A surface that mixes charged groups with exposed hydrocarbon asks two things of an antibody: polar partners to replace the water it displaces, and nonpolar side chains that fit closely enough to be worth burying. The site considered here, on the single-stranded DNA-binding protein of Escherichia coli, is such a surface, made mostly of strands and their adjoining loops. All structures are computed, and every outcome is a prediction drawn from a modeled interface, not a measurement.

The target sequence is: MAKITLDTRDLLIVVVEEGDDVIEVNTFSYQEKDKNGEPVFNDDGSKKMVERESRIQKMLLERGRERIEIVVPVNEGQPPYSVGRYLIHPSYFKVNERGAINTARPWDLVFIPLDSKDGKDKL

The starting antibody Fv, numbered sequentially along each chain, is: VH: EVQLVESGGGLVQPGGSLRLSCAASGFTISDYIMHWVRQAPGKGLEWVASIDPKYDRFSYADSVKGRFTISADTSKNTAYLQMNSLRAEDTAVYYCARDLSPSGDFLFILSAFAYWGQGTLVTVSS VL: DIQMTQSPSSLSASVGDRVTITCRASQSISYSLAWYQQKPGKAPKLLIYSAITLQSGVPSRFSGSRSGTDFTLTISSLQPEDFATYYCQQYATGNNPITFGQGTKVEIK

Each mutant is made from, and compared with, the best design so far, called the template. The first carries light-chain S50Y, replacing a CDR-L2 serine that hydrogen bonds to target Glu69. It ranks far lower than the template. No reliable placement emerges, so there are no new contacts to interpret, although a phenol ring may simply be too large for the space serine occupies.

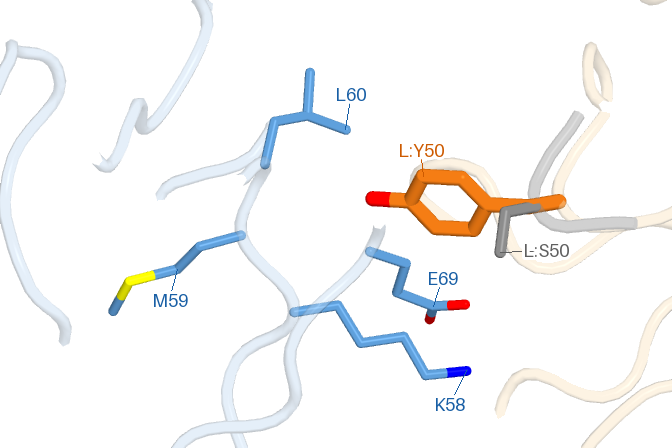
Light-chain S50Y beside target Lys58, Met59, Leu60 and Glu69, with the old side chain gray, the new one orange and target residues blue. Dashes in these pictures mark polar contacts in a single prediction; only those that persist from model to model count as bonds in the text.

Heavy-chain D105N is next combined with light-chain S28E and I52A. On the target, the aspartate rests against Trp107, the serine hydrogen bonds to the Gly19 backbone, and the isoleucine meets Arg67. The mutant underperforms by a wide margin in silico. Its binding mode is uncertain, and the effects of two charge changes cannot be separated from those of a shortened side chain.

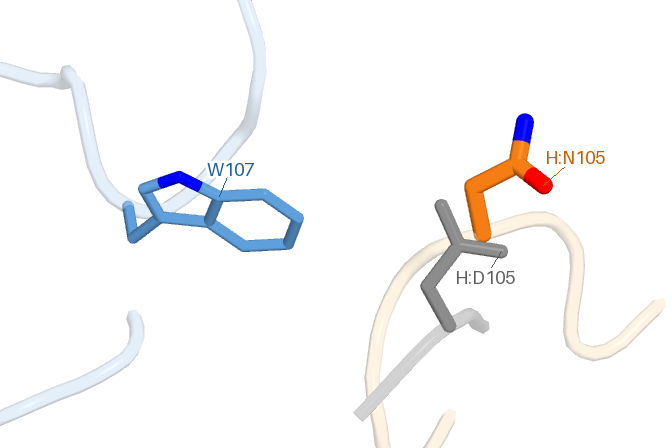
Heavy-chain D105N near target Trp107, with the mutant superimposed on the template's pose.

Another mutant joins heavy-chain D56Q to light-chain S50E and I52D. The aspartate only grazes target Ser29 and Tyr30, while the serine and isoleucine engage target Glu69 and Arg67. This combination ranks lower and yields no dependable complex. Repulsion between the new light-chain carboxylates and target Glu69 is a plausible contributor, but no mutation is isolated.

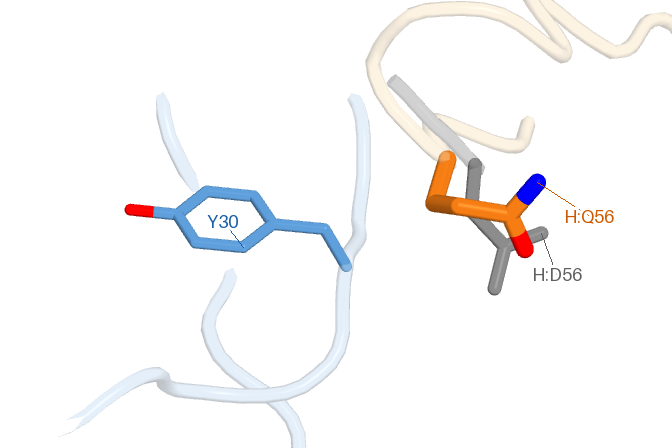
Heavy-chain D56Q near target Tyr30, overlaid on the template's pose.

Light-chain Y31N, G94L and N95P alter two loops together. The tyrosine lies against target Glu17 and Glu69 and hydrogen bonds to both; the glycine and asparagine pair backbone to backbone with target Val25, and the asparagine also bonds to target Thr27. The result ranks far lower, without a credible pose. Proline lacks an amide hydrogen and could disrupt the pairing, though losing the aromatic ring or glycine's flexibility could matter as much.

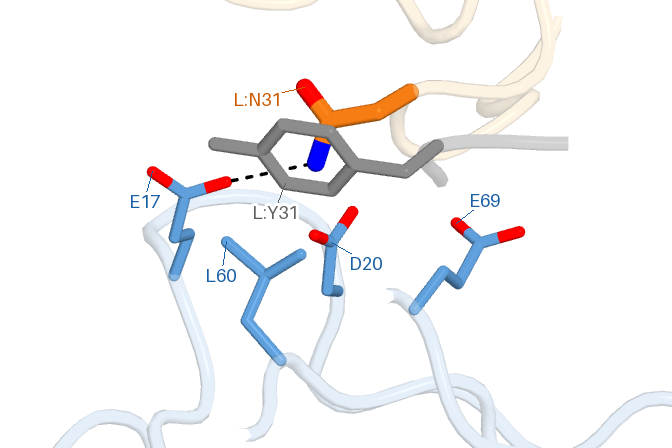
Light-chain Y31N among target Glu17, Asp20, Leu60 and Glu69.

Light-chain I52V removes a single carbon from the side chain that meets target Arg67. The mutant outperforms the starting design in silico and becomes the template. Valine keeps that contact, while heavy-chain Tyr55 gains packing with target Tyr30, and light-chain Ser30 and Tyr49 with target Lys58 and Ile68, respectively. Heavy-chain Phe58 releases target Ser29 and Met49. The smaller side chain may let the Fv settle differently while remaining nonpolar at this spot.

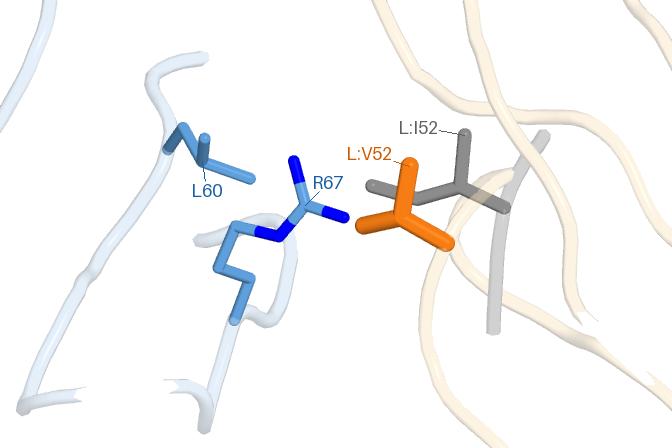
Light-chain I52V with target Leu60 and Arg67.

Light-chain T53Q lengthens the neighboring residue, which hydrogen bonds to the backbone of target Arg67. Against the new template, it ranks far lower. Glutamine preserves the bond, but light-chain Tyr49 and Ser50 leave target Ile68, and that serine loses its bond to the target Glu69 backbone. New polar contacts with target Glu17, Gly19 and Asp20 apparently fail to offset the loosening around CDR-L2 in this background.

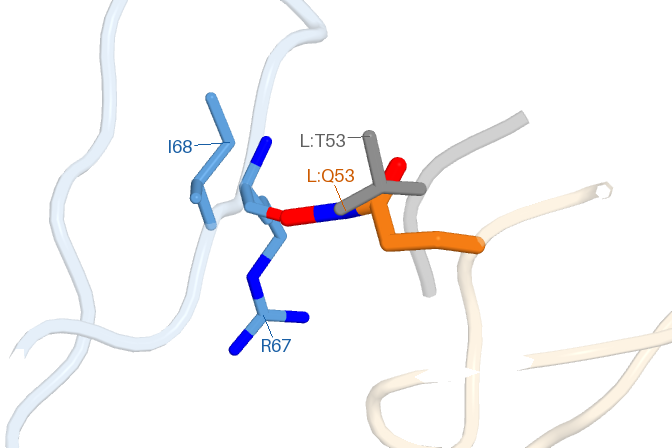
Light-chain T53Q alongside target Arg67 and Ile68.

Heavy-chain F106L is paired with light-chain Y31R. The phenylalanine makes only glancing contact with target Ser54 and Trp107, whereas the tyrosine covers target Glu17, Leu60 and Glu69. The pair underperforms in silico. In a shifted pose, leucine reaches target Val71 and Pro73, and arginine forms salt bridges with target Glu17 and Asp20. However, heavy-chain Tyr55 loses target Tyr30, and light-chain Ser30 loses target Lys58 and Glu69, suggesting that attractive local pairings come at a cost to the wider fit.

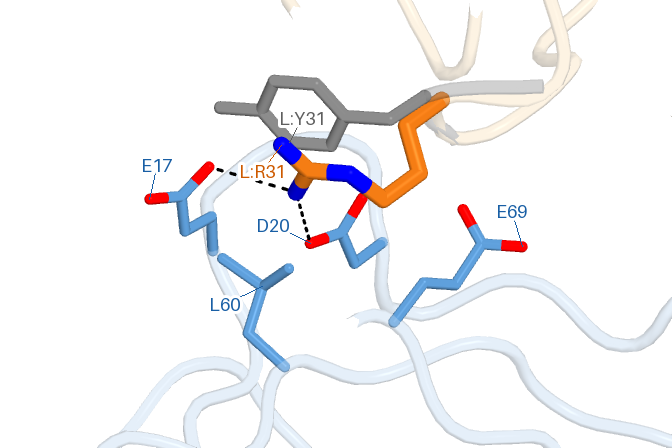
Light-chain Y31R with target Glu17, Asp20, Leu60 and Glu69, the template superimposed on the new pose.

Light-chain Y49F, S50D and V52S change residues that together lie along target Arg67, Ile68 and Glu69, with the serine bonded to the Glu69 backbone. This mutant falls far below the template in rank and cannot be placed with confidence. An acid near target Glu69 may again be unfavorable, and the loss of valine's nonpolar surface could add to the cost.

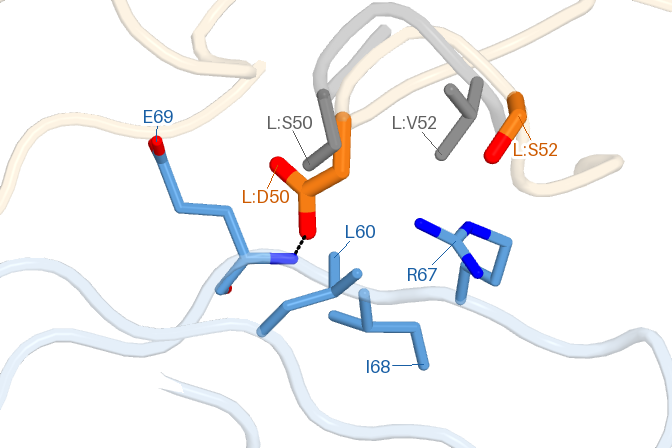
Light-chain S50D and V52S facing target Leu60, Arg67, Ile68 and Glu69.

Light-chain Y31H substitutes a smaller ring for the tyrosine that contacts target Glu17, Leu60 and Glu69. The ranking is essentially unchanged, and the template is retained. Histidine keeps the packing and the backbone bond to Glu69, but not the hydrogen bond to Glu17. Elsewhere, light-chain Arg66 gains a salt bridge with target Glu17, and light-chain Ser30 loses its bond to target Glu69. Either ring seems able to cover this patch.

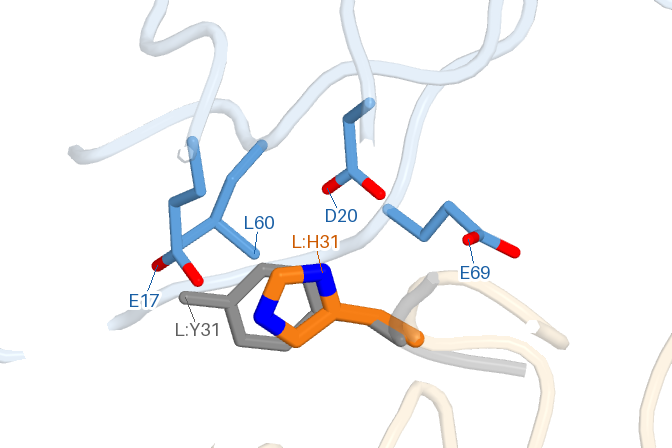
Light-chain Y31H amid target Glu17, Asp20, Leu60 and Glu69.

Heavy-chain K54Y is then introduced with light-chain Y31H and T53Q. The lysine has no persistent partner, the tyrosine occupies the patch just described, and the threonine bonds to the target Arg67 backbone. The mutant ranks higher, and all three mutations pass into the template. Heavy-chain Tyr54 lies against target Lys33 and bonds to it through its own backbone. The histidine now hydrogen bonds to target Glu17, and the glutamine adds packing with target Ile68, although heavy-chain Ile109 leaves target Ile56. The new Lys33 contact may help, but K54Y is not tested alone. Since T53Q is so costly by itself, its effect appears to depend on the accompanying mutations.

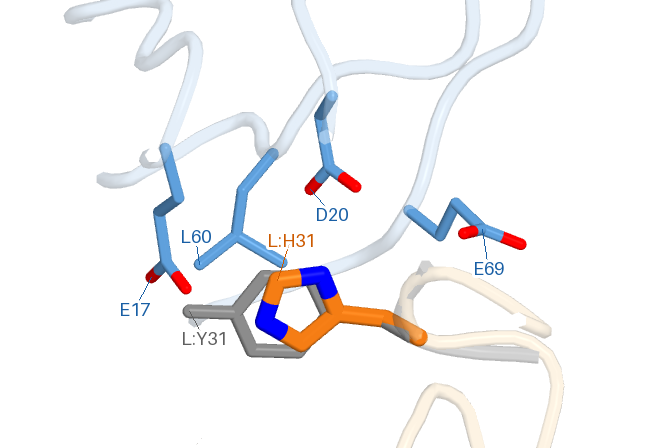
Light-chain Y31H in the triple mutant, with target Glu17, Asp20, Leu60 and Glu69.

Light-chain S30Y enlarges a residue that hydrogen bonds to target Asp20 and touches target Lys58. It underperforms heavily in silico. The tyrosine contacts target Asp20, Val22 and Lys58 and bonds to the Val22 backbone, but the Asp20 hydrogen bond disappears, as does the one between light-chain His31 and target Glu17. The added surface is probably a poor exchange for these bonds to carboxylates.

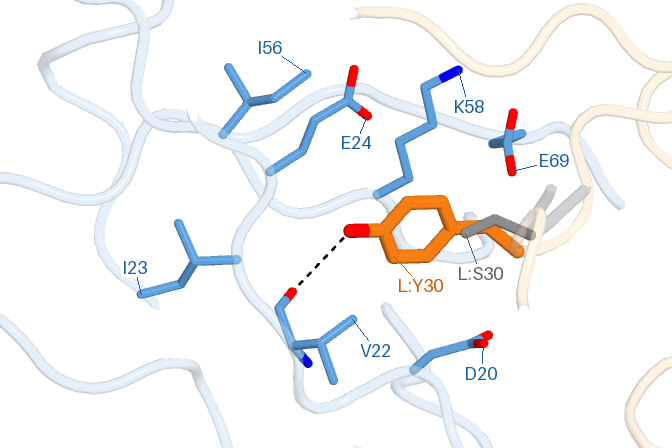
Light-chain S30Y with target Asp20, Val22, Lys58 and surrounding residues.

Light-chain G94P constrains CDR-L3 at a glycine that only brushes target Asn26. Mutant and template rank about level, so the mutation is not adopted here. Proline meets target Phe28 and the light-chain Ala92 backbone bonds to target Lys58, while contacts from other residues to target Glu24, Ile56 and Trp107 are lost. The gains and losses may roughly cancel.

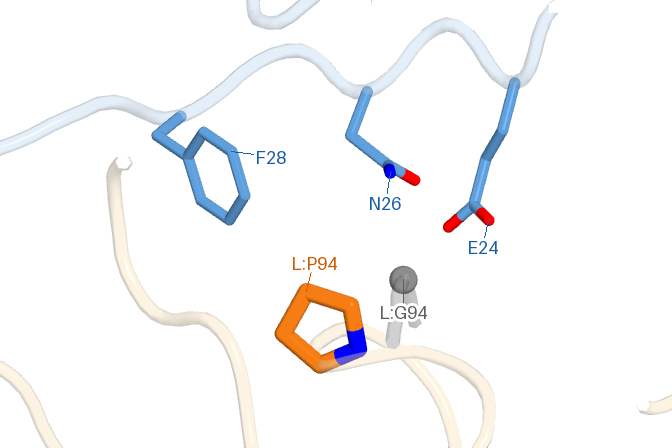
Light-chain G94P near target Glu24, Asn26 and Phe28, the template overlaid on the new pose.

The same light-chain G94P, at the glycine near target Asn26, is combined with heavy-chain Y55F, which removes the hydroxyl from a ring resting on target Tyr30. Together they outperform the template in silico and are carried forward. Phenylalanine retains Tyr30, and proline again meets target Phe28. Heavy-chain Phe106 moves from target Ile56 and Val71 to target Tyr30, Arg52 and Trp107, while heavy-chain Asp105 leaves that tryptophan. Because G94P alone is neutral, Y55F appears to make the difference, at least with proline present, perhaps by favoring a closer aromatic cluster.

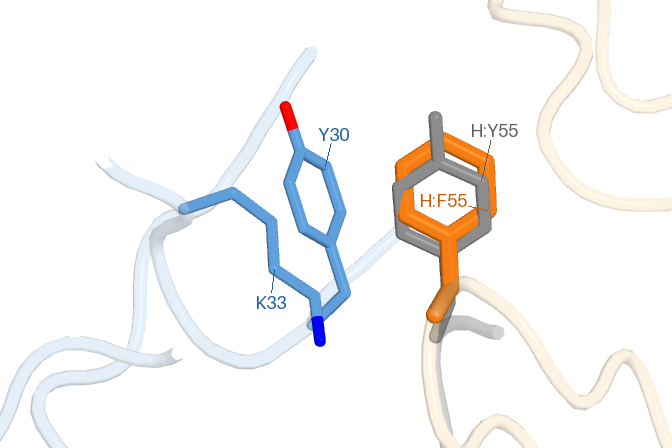
Heavy-chain Y55F beside target Tyr30 and Lys33.

Light-chain S30L and S32K replace two serines, the first contacting target Asp20 and Lys58, the second hydrogen bonding to target Lys58 and Glu69. A far lower rank follows, with no well-defined complex. Leucine cannot reproduce a hydroxyl's bonds, and lysine would bring bulk and positive charge close to target Lys58; either could be responsible.

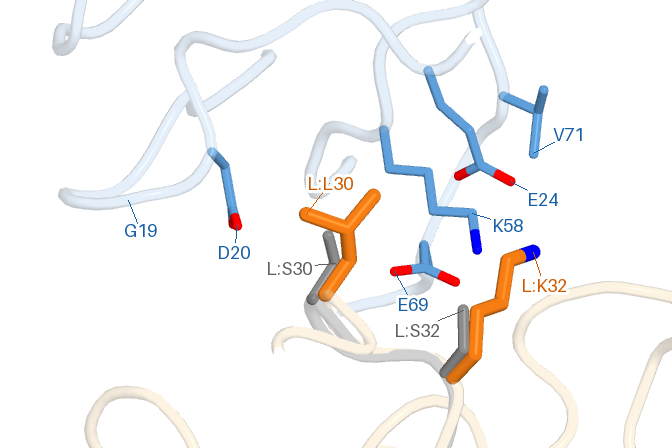
Light-chain S30L and S32K, laid onto the template's pose, near target residues including Asp20, Glu24, Lys58 and Glu69.

Heavy-chain Y54W and R57K accompany light-chain Y91D. The heavy-chain tyrosine contacts target Lys33, the arginine lies across target Phe28 and Tyr30, and the light-chain tyrosine just reaches target Glu69. This mutant also ranks far lower. Tryptophan keeps the backbone bond to Lys33 but packs against Tyr30, lysine finds no stable partner, and aspartate only skims target Lys58. Losing arginine's flat guanidinium group beside the aromatic rings may contribute, although the three effects are not separated.

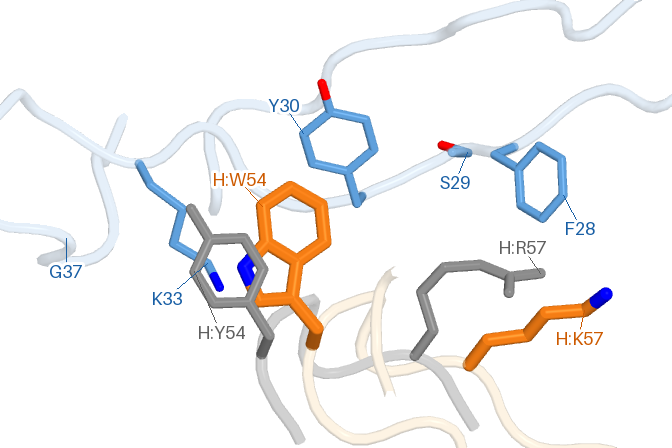
Heavy-chain Y54W and R57K with target Phe28, Ser29, Tyr30, Lys33 and Gly37.

Light-chain S32W changes only the serine that bridges target Lys58 and Glu69. The mutant strongly underperforms the template in silico. Its position on the target is unresolved, but the likely difficulty is that a large indole can neither fit the serine's space nor bond to both charged partners.

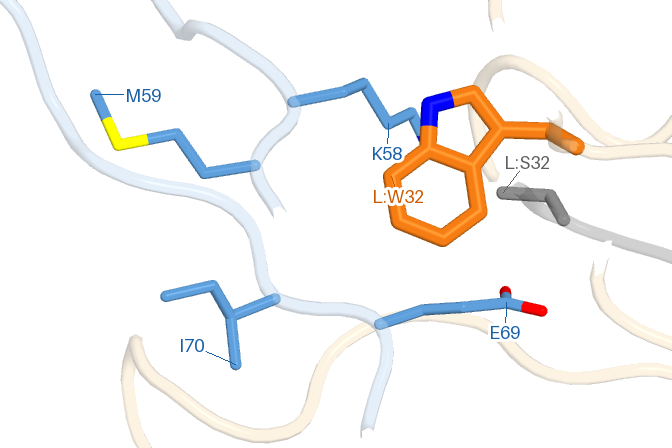
Light-chain S32W next to target Lys58, Met59, Glu69 and Ile70.

The best design overall carries heavy-chain K54Y and Y55F with light-chain Y31H, I52V, T53Q and G94P. It ranks far higher than the starting Fv, and its interface is predicted with confidence.

Its sequence is: VH: EVQLVESGGGLVQPGGSLRLSCAASGFTISDYIMHWVRQAPGKGLEWVASIDPYFDRFSYADSVKGRFTISADTSKNTAYLQMNSLRAEDTAVYYCARDLSPSGDFLFILSAFAYWGQGTLVTVSS VL: DIQMTQSPSSLSASVGDRVTITCRASQSISHSLAWYQQKPGKAPKLLIYSAVQLQSGVPSRFSGSRSGTDFTLTISSLQPEDFATYYCQQYATPNNPITFGQGTKVEIK

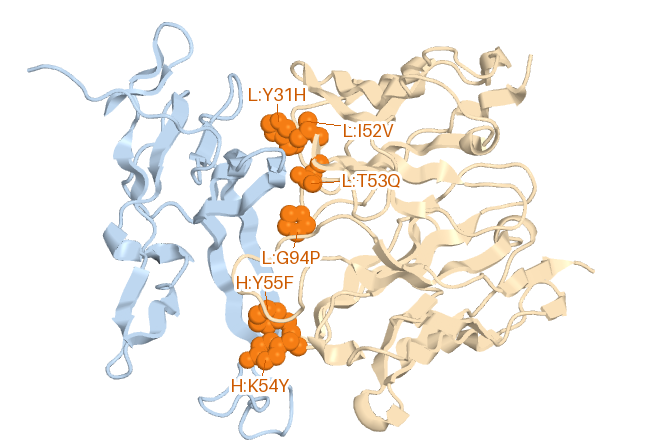
The whole final complex, with the target pale blue, the binder pale orange and side chains that differ from the start as orange spheres.

The predictions favor a binder that treats the two parts of this site differently. Around target Phe28, Tyr30 and Trp107, they favor flat or nonpolar side chains, supplied by heavy-chain Phe55, Arg57, Phe106 and Phe108 and by light-chain Pro94. Heavy-chain Leu107 and Ile109 extend this coverage to target Pro73 and Val71, and heavy-chain Tyr54 reaches target Lys33.

Around target Glu17, Asp20, Lys58 and Glu69, they favor small hydrogen-bonding residues at light-chain Ser30, Ser32 and Ser50, with histidine or tyrosine at light-chain position 31 and salt bridges from light-chain Arg66. Valine at light-chain position 52 suits target Arg67, whereas glutamine at light-chain position 53 is accepted only in combination. The changes to avoid are bulky replacements for the three serines and, less certainly because they occur only alongside other mutations, acidic residues in CDR-L2 near target Glu69.